# A nanobody against Niabella acylphosphatase

The binder, a nanobody, covers a patch of Niabella acylphosphatase where a helix ends in a loop, flanked by a second helix and a tryptophan near the C-terminus.

Target sequence: MKTKKIVITGKVQGVFFRKSAKEQADIMGILGTAENQSDGSVLIYAAGDEEPLQRFTDWCRKGPANATVTQVEVTDVPETQEYRWFEILG

Starting nanobody: EVQLVESGGGLVQTGDSLRLSCAASGSTGIIYYMAWFRQAPGKQRELVARVTILDIINYADFAKVRFTISRDTAKQTVYLQMSSLRPEDTAVYYCAVNELGTPYWGQGTQVTVSS

Co-folded model of the target and the binder:
Amino acid sequence: MKTKKIVITGKVQGVFFRKSAKEQADIMGILGTAENQSDGSVLIYAAGDEEPLQRFTDWCRKGPANATVTQVEVTDVPETQEYRWFEILG
Amino acid sequence: EVQLVESGGGLVQTGDSLRLSCAASGSTGIIYYMAWFRQAPGKQRELVARVTILDIINYADFAKVRFTISRDTAKQTVYLQMSSLRPEDTAVYYCAVNELGTPYWGQGTQVTVSS
């Protein structure tokens, strides 16, 4: 299991990005969190096996229909937290 | 509303095997995953294993070698095969089903592993 920090930039807030990401994560076996940032980006911590995690990351590059994704920054991070599910943070 | 019935728990000896079953009924939407969690006294409920609609499986580190999750989609049933049981596996085991993003929980089945 690996963990990635994913920062999604563009028209990505107010377009159901976090809700859509949770749906994809639940289907793809990805644990973690999704959170809107004050700078307009969406921050996702995603944990899972390498192949499903890559599929999830690829989905983030497109996002839901009303989103316009201009950049996705992906960083490998240490597994310091055990997630029980994928959760939307306030 | 999804209803979940767990079975297969009980009192066993160290080194024994158990198979837990959980049958889901009343589903009207797509089930994204089925899972087993456990909760020992005084501890937080923790994921044991889950299997998604795409057959992607997640195991907790403690379960990877000794436990196997599987499902029978025709019966809407998820199983947990537990082997080489140890006293630290003593807990209430909960079935969980995620229907369209909403989790549903069973009432749990007790597993007690004696020395």

Nothing here is measured in a laboratory: structures and outcomes alike are computed predictions. Numbering is sequential along each chain, with no antibody scheme. Each variant is built on and compared with the incumbent, the best design so far.

## CDR contacts around the helix end

The binder's Y33 rests against target D26, while its E99 has no steady partner. If you try Y33→W with E99→D, what outcome would you anticipate?

A predicted improvement, and both mutations are kept. W33 hydrogen-bonds to target D26 and also reaches target W85, while D99 stays unengaged. The larger ring and its NH plausibly explain the gain, though neither mutation is tested alone.

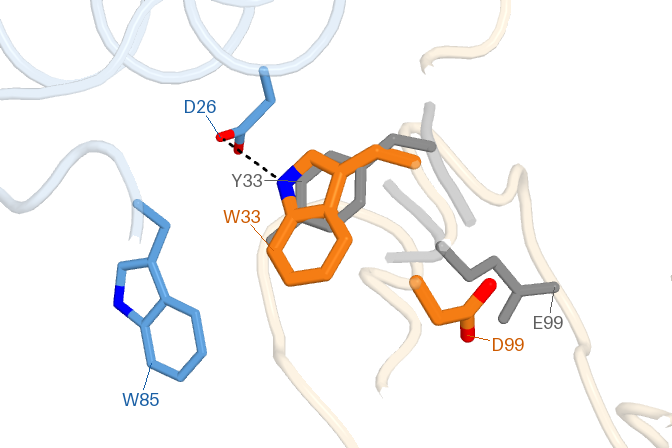
Y33→W and E99→D with target D26 and W85; old side chains are gray, new ones orange and target residues blue. Dashes in these pictures mark polar contacts in a single prediction; the text follows the consensus of the predictions, so the two can differ.

In this incumbent, R50 lies against target G29, and I56 against target M28 and P52. Would R50→Y with I56→W be a step backward?

Yes, predicted binding worsens sharply. Y50 hydrogen-bonds to the target's G29 backbone and touches its L31, while W56 meets target E51, P52 and R55. Binder W33 loses its hydrogen bond, so accommodating two new rings may disturb the fit nearby.

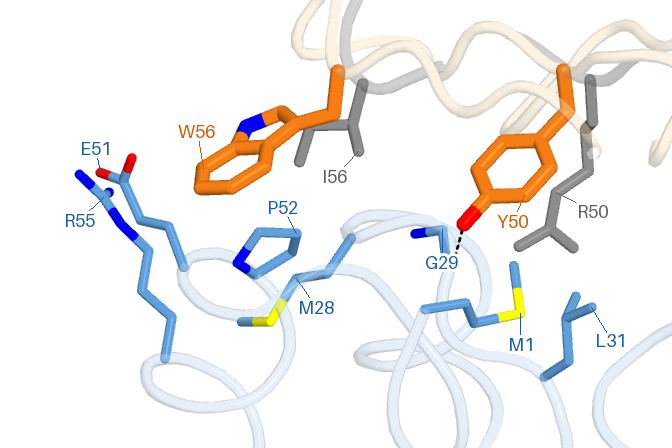
R50→Y and I56→W with target G29, L31, E51, P52 and R55.

Binder Y32 hydrogen-bonds to target E23 and covers target D26 and I27; binder G101 grazes target K22 and D26. What is the predicted effect of Y32→N with G101→L?

Negative. N32 retains only target D26, while L101 meets target K19 and K22. Losing the ring's coverage of the helix may be costly, but the leucine could share the blame.

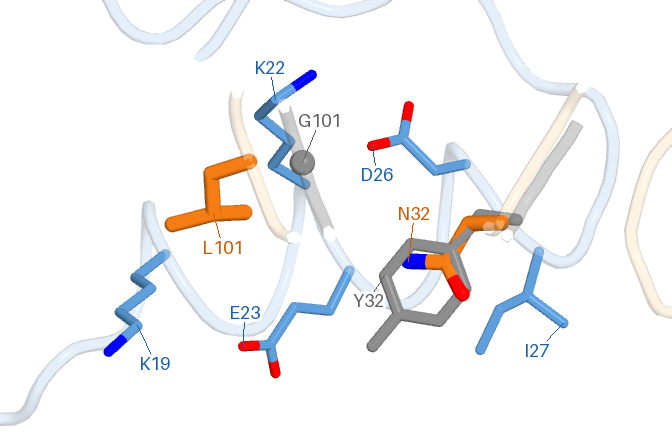
Y32→N and G101→L with target K19, K22, E23, D26 and I27.

Binder R50 touches target G29, and binder P103 touches target W85. What would you expect from R50→H with P103→R?

A steep predicted decline. The nanobody can no longer be placed reliably on the target, so there are no contacts to show which mutation is responsible.

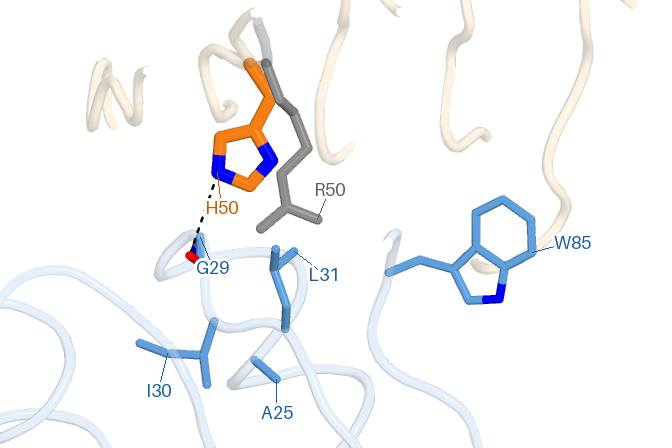
R50→H with target G29, I30, L31 and W85.

## CDR3 and its neighbors

Binder G101 only brushes target K22 and D26. Would G101→W set the binder back?

Yes, modelled binding is far worse. W101 reaches target K19, and binder L100 gains contacts along that helix, but binder I56 leaves target P52, as in the variant containing G101→L. Bulk here may nudge the nanobody out of position, or the loop may need glycine's flexibility.

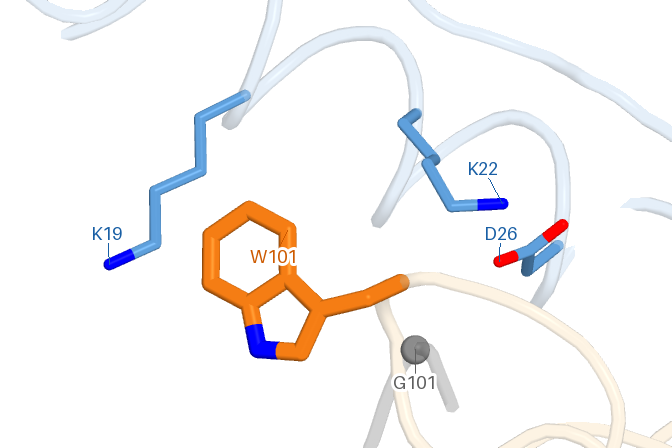
G101→W with target K19, K22 and D26.

Binder W33 hydrogen-bonds to target D26 and touches target W85, while binder I53 leans on target I27. How do W33→Y and I53→V affect predicted binding?

Negatively. Y33 keeps contact with target D26 but loses the hydrogen bond and the reach to W85, and V53 scarcely meets target I27. Both smaller side chains probably cover the surface less well.

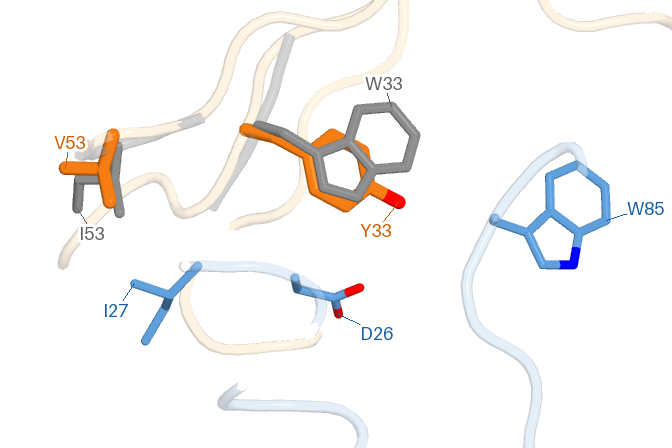
W33→Y and I53→V with target D26, I27 and W85.

Binder P103 sits against target W85. If you try P103→L, what do you anticipate?

An improvement in predicted binding, making this the incumbent. L103 still contacts target W85, although binder W33 no longer does, and binder R50 regains a hydrogen bond to the target's I30 backbone. Leucine may fit the target's indole better, or free the backbone from proline's constraint.

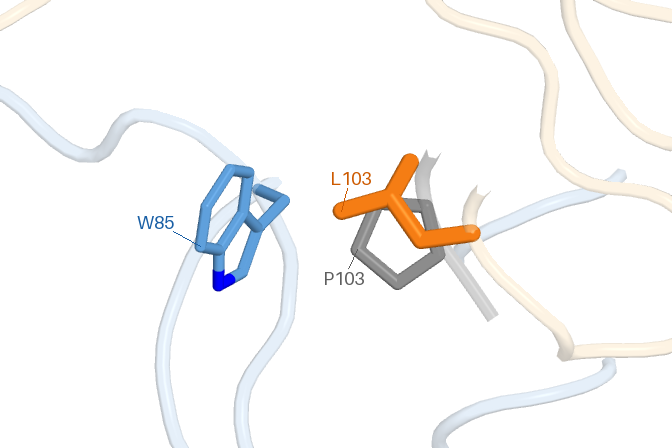
P103→L with target W85.

## CDR2, CDR1 and the target's exposed backbone

Binder T52 hydrogen-bonds to the backbone of target I27. Would T52→I be a step backward?

Yes, a large one in the prediction, which yields no dependable binding position. Isoleucine lacks threonine's hydroxyl, so it probably removes an anchor while adding bulk.

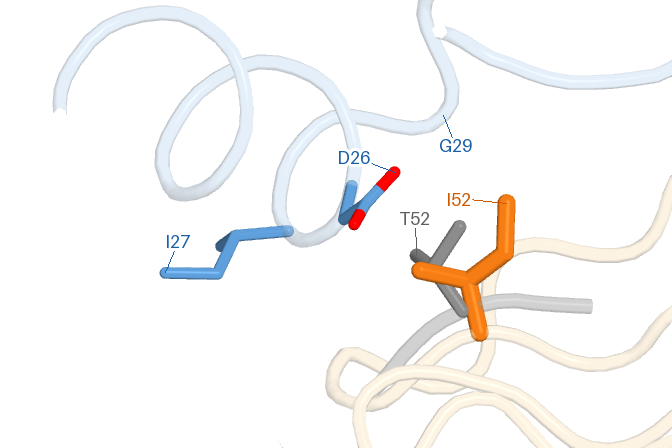
T52→I with target D26, I27 and G29.

Binder R50 hydrogen-bonds to the backbone of target I30. What is the computed effect of R50→Y alone?

Strongly negative, with no convincing complex. Tyrosine is thus unfavorable here even without I56→W. A rigid ring may fit poorly beside the target's loop, which would also agree with the histidine variant.

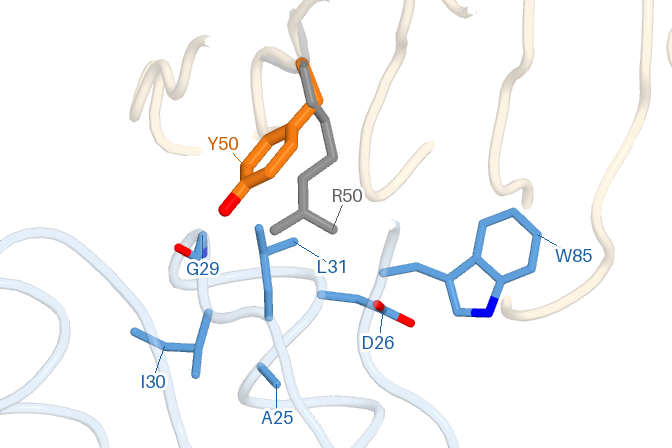
R50→Y, overlaid on the earlier design's pose, with target G29, I30 and L31.

Binder W33 hydrogen-bonds to target D26, and binder I53 contacts target I27. What outcome would you expect from W33→Y with I53→F?

A large predicted decline. Y33 touches target D26 without the hydrogen bond, and F53 finds no steady partner. Both losses may matter, and a new salt bridge from binder R50 to target D26 does not offset them.

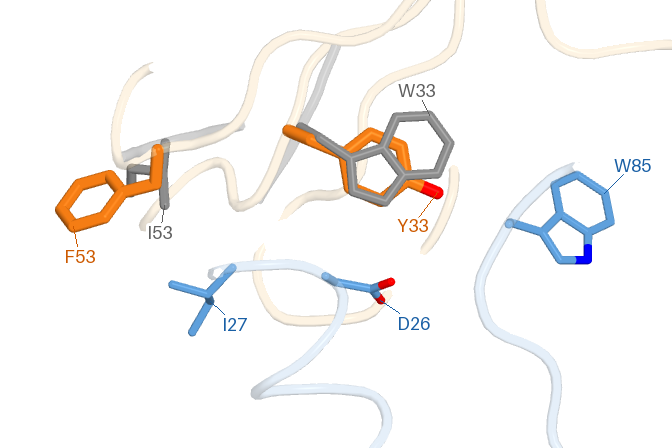
W33→Y and I53→F with target D26, I27 and W85.

The binder's own I30, in CDR1, makes no lasting contact with the target. Would I30→T lose ground?

No, predicted binding more or less stands still, and the incumbent stays. T30 is equally unengaged, which probably explains the indifference.

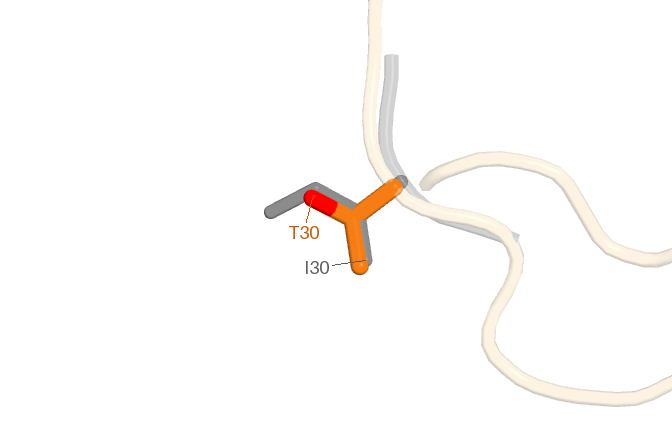
I30→T, with no target residue close enough to draw.

Binder R50 bonds to the target's I30 backbone, while binder I56 touches target M28, G29 and P52. What is the predicted effect of R50→N with I56→L?

Positive, and both are carried forward. The nanobody shifts: N50 hydrogen-bonds to the target's G29 backbone, L56 meets target M28 and R55, and binder L47 gains target M1 and L31. Binder W33 trades its hydrogen bond for contact with target W85, which binder F37 and W105 release. A compact amide may let the loop sit closer, but the two mutations' contributions cannot be separated.

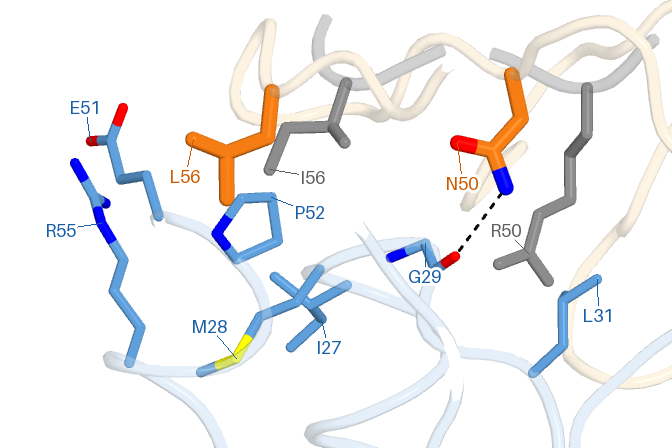
R50→N and I56→L with target M28, G29, L31, P52 and R55.

Binder T52 now bonds to the target's I27 backbone and touches its M28; binder L56 contacts target M28 and R55. If you try T52→H with L56→P, what follows?

A severe predicted decline, leaving no trustworthy placement. Histidine may be too large for threonine's niche, and proline may distort CDR2; either could suffice.

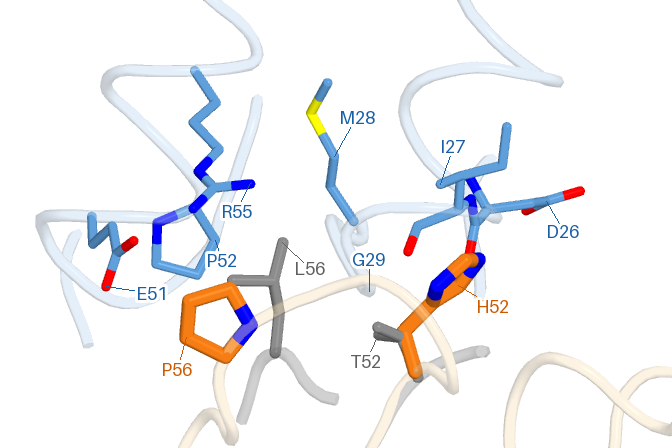
T52→H and L56→P, overlaid on the earlier design's pose, with target I27, M28 and R55.

## The CDR1 aromatics and their surroundings

Binder W33 spans target D26 and W85, and binder N50 bonds to the target's G29 backbone. Would the reversions W33→Y and N50→R be a setback?

Yes, predicted binding worsens greatly. The pose shifts, Y33 touches only target D26, and R50 bonds to the target's I30 backbone. Binder L47 loses target M1. This suggests that W33, N50 or both support the incumbent's fit.

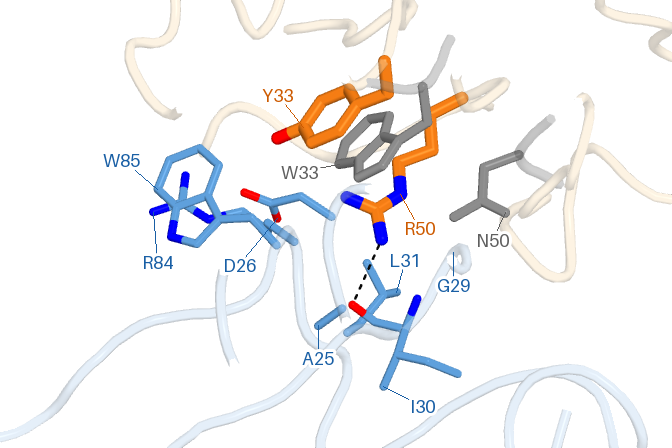
W33→Y and N50→R with target D26, G29, I30 and W85.

Binder Y32 covers target D26 and I27, while binder T102 skims target W85. What is the modelled effect of Y32→V with T102→K?

Strongly negative, and no reliable arrangement emerges. As with Y32→N, losing the ring is a plausible cause, though the added charge could also contribute.

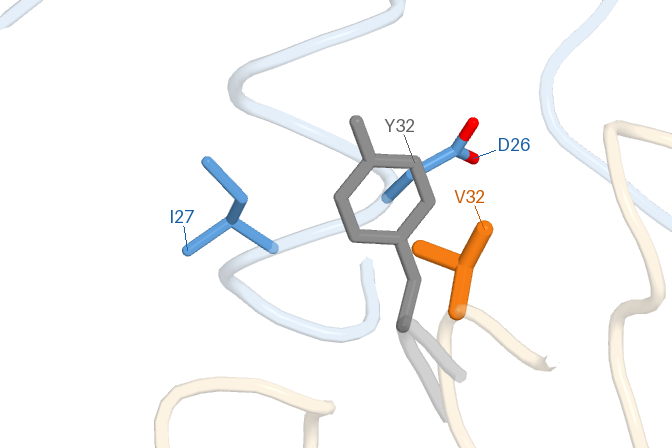
Y32→V with target D26 and I27.

Binder Y32 lies on target D26 and I27, and binder L56 on target M28 and R55. What would you anticipate from Y32→F with L56→M?

Essentially no predicted change, so the incumbent stays. Both new residues keep those partners, and M56 adds target P52. The tyrosine hydroxyl appears dispensable, unless the two effects cancel.

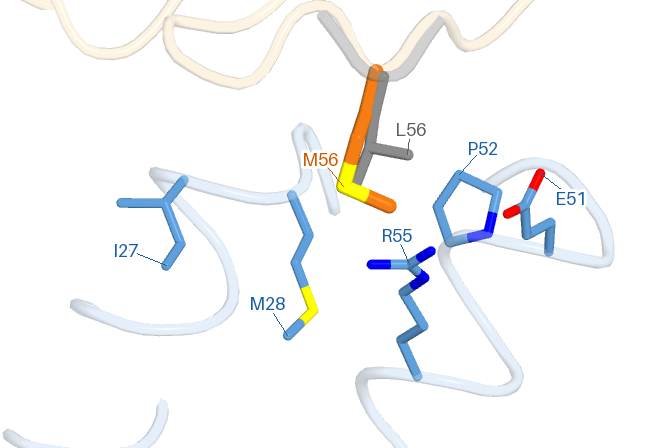
L56→M with target M28, P52 and R55.

## The whole interface

The best design carries Y33→W, R50→N, I56→L, E99→D and P103→L. Its interface is confidently modelled, and its predicted binding is far better than the starting nanobody's.

Final sequence: EVQLVESGGGLVQTGDSLRLSCAASGSTGIIYWMAWFRQAPGKQRELVANVTILDLINYADFAKVRFTISRDTAKQTVYLQMSSLRPEDTAVYYCAVNDLGTLYWGQGTQVTVSS

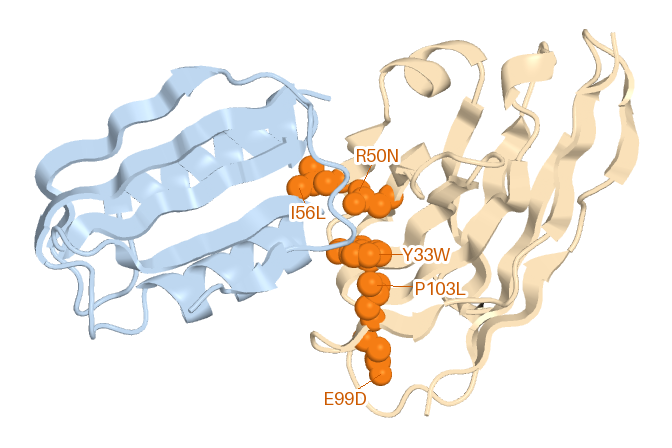
The final complex, with the target pale blue, the binder pale orange and side chains that differ from the start as orange spheres.

The predictions favor aromatic binder residues over the helix end: tyrosine or phenylalanine at 32 against target D26 and I27, and tryptophan at 33 between target D26 and W85. Along the target's backbone from I27 to G29, they favor compact hydrogen-bonding side chains, supplied by binder N50, T52 and the unmutated N58.

Around these, they favor aliphatic contacts: binder I53 on target I27, leucine or methionine at 56 on target M28, and leucine at 103 on target W85. The preferences at binder positions 32, 33, 53 and 56, and for N50, rest on paired mutations.

The clearest things to avoid in the binder are tyrosine at 50, isoleucine at 52 and tryptophan at 101, each of which alone sharply lowers predicted binding.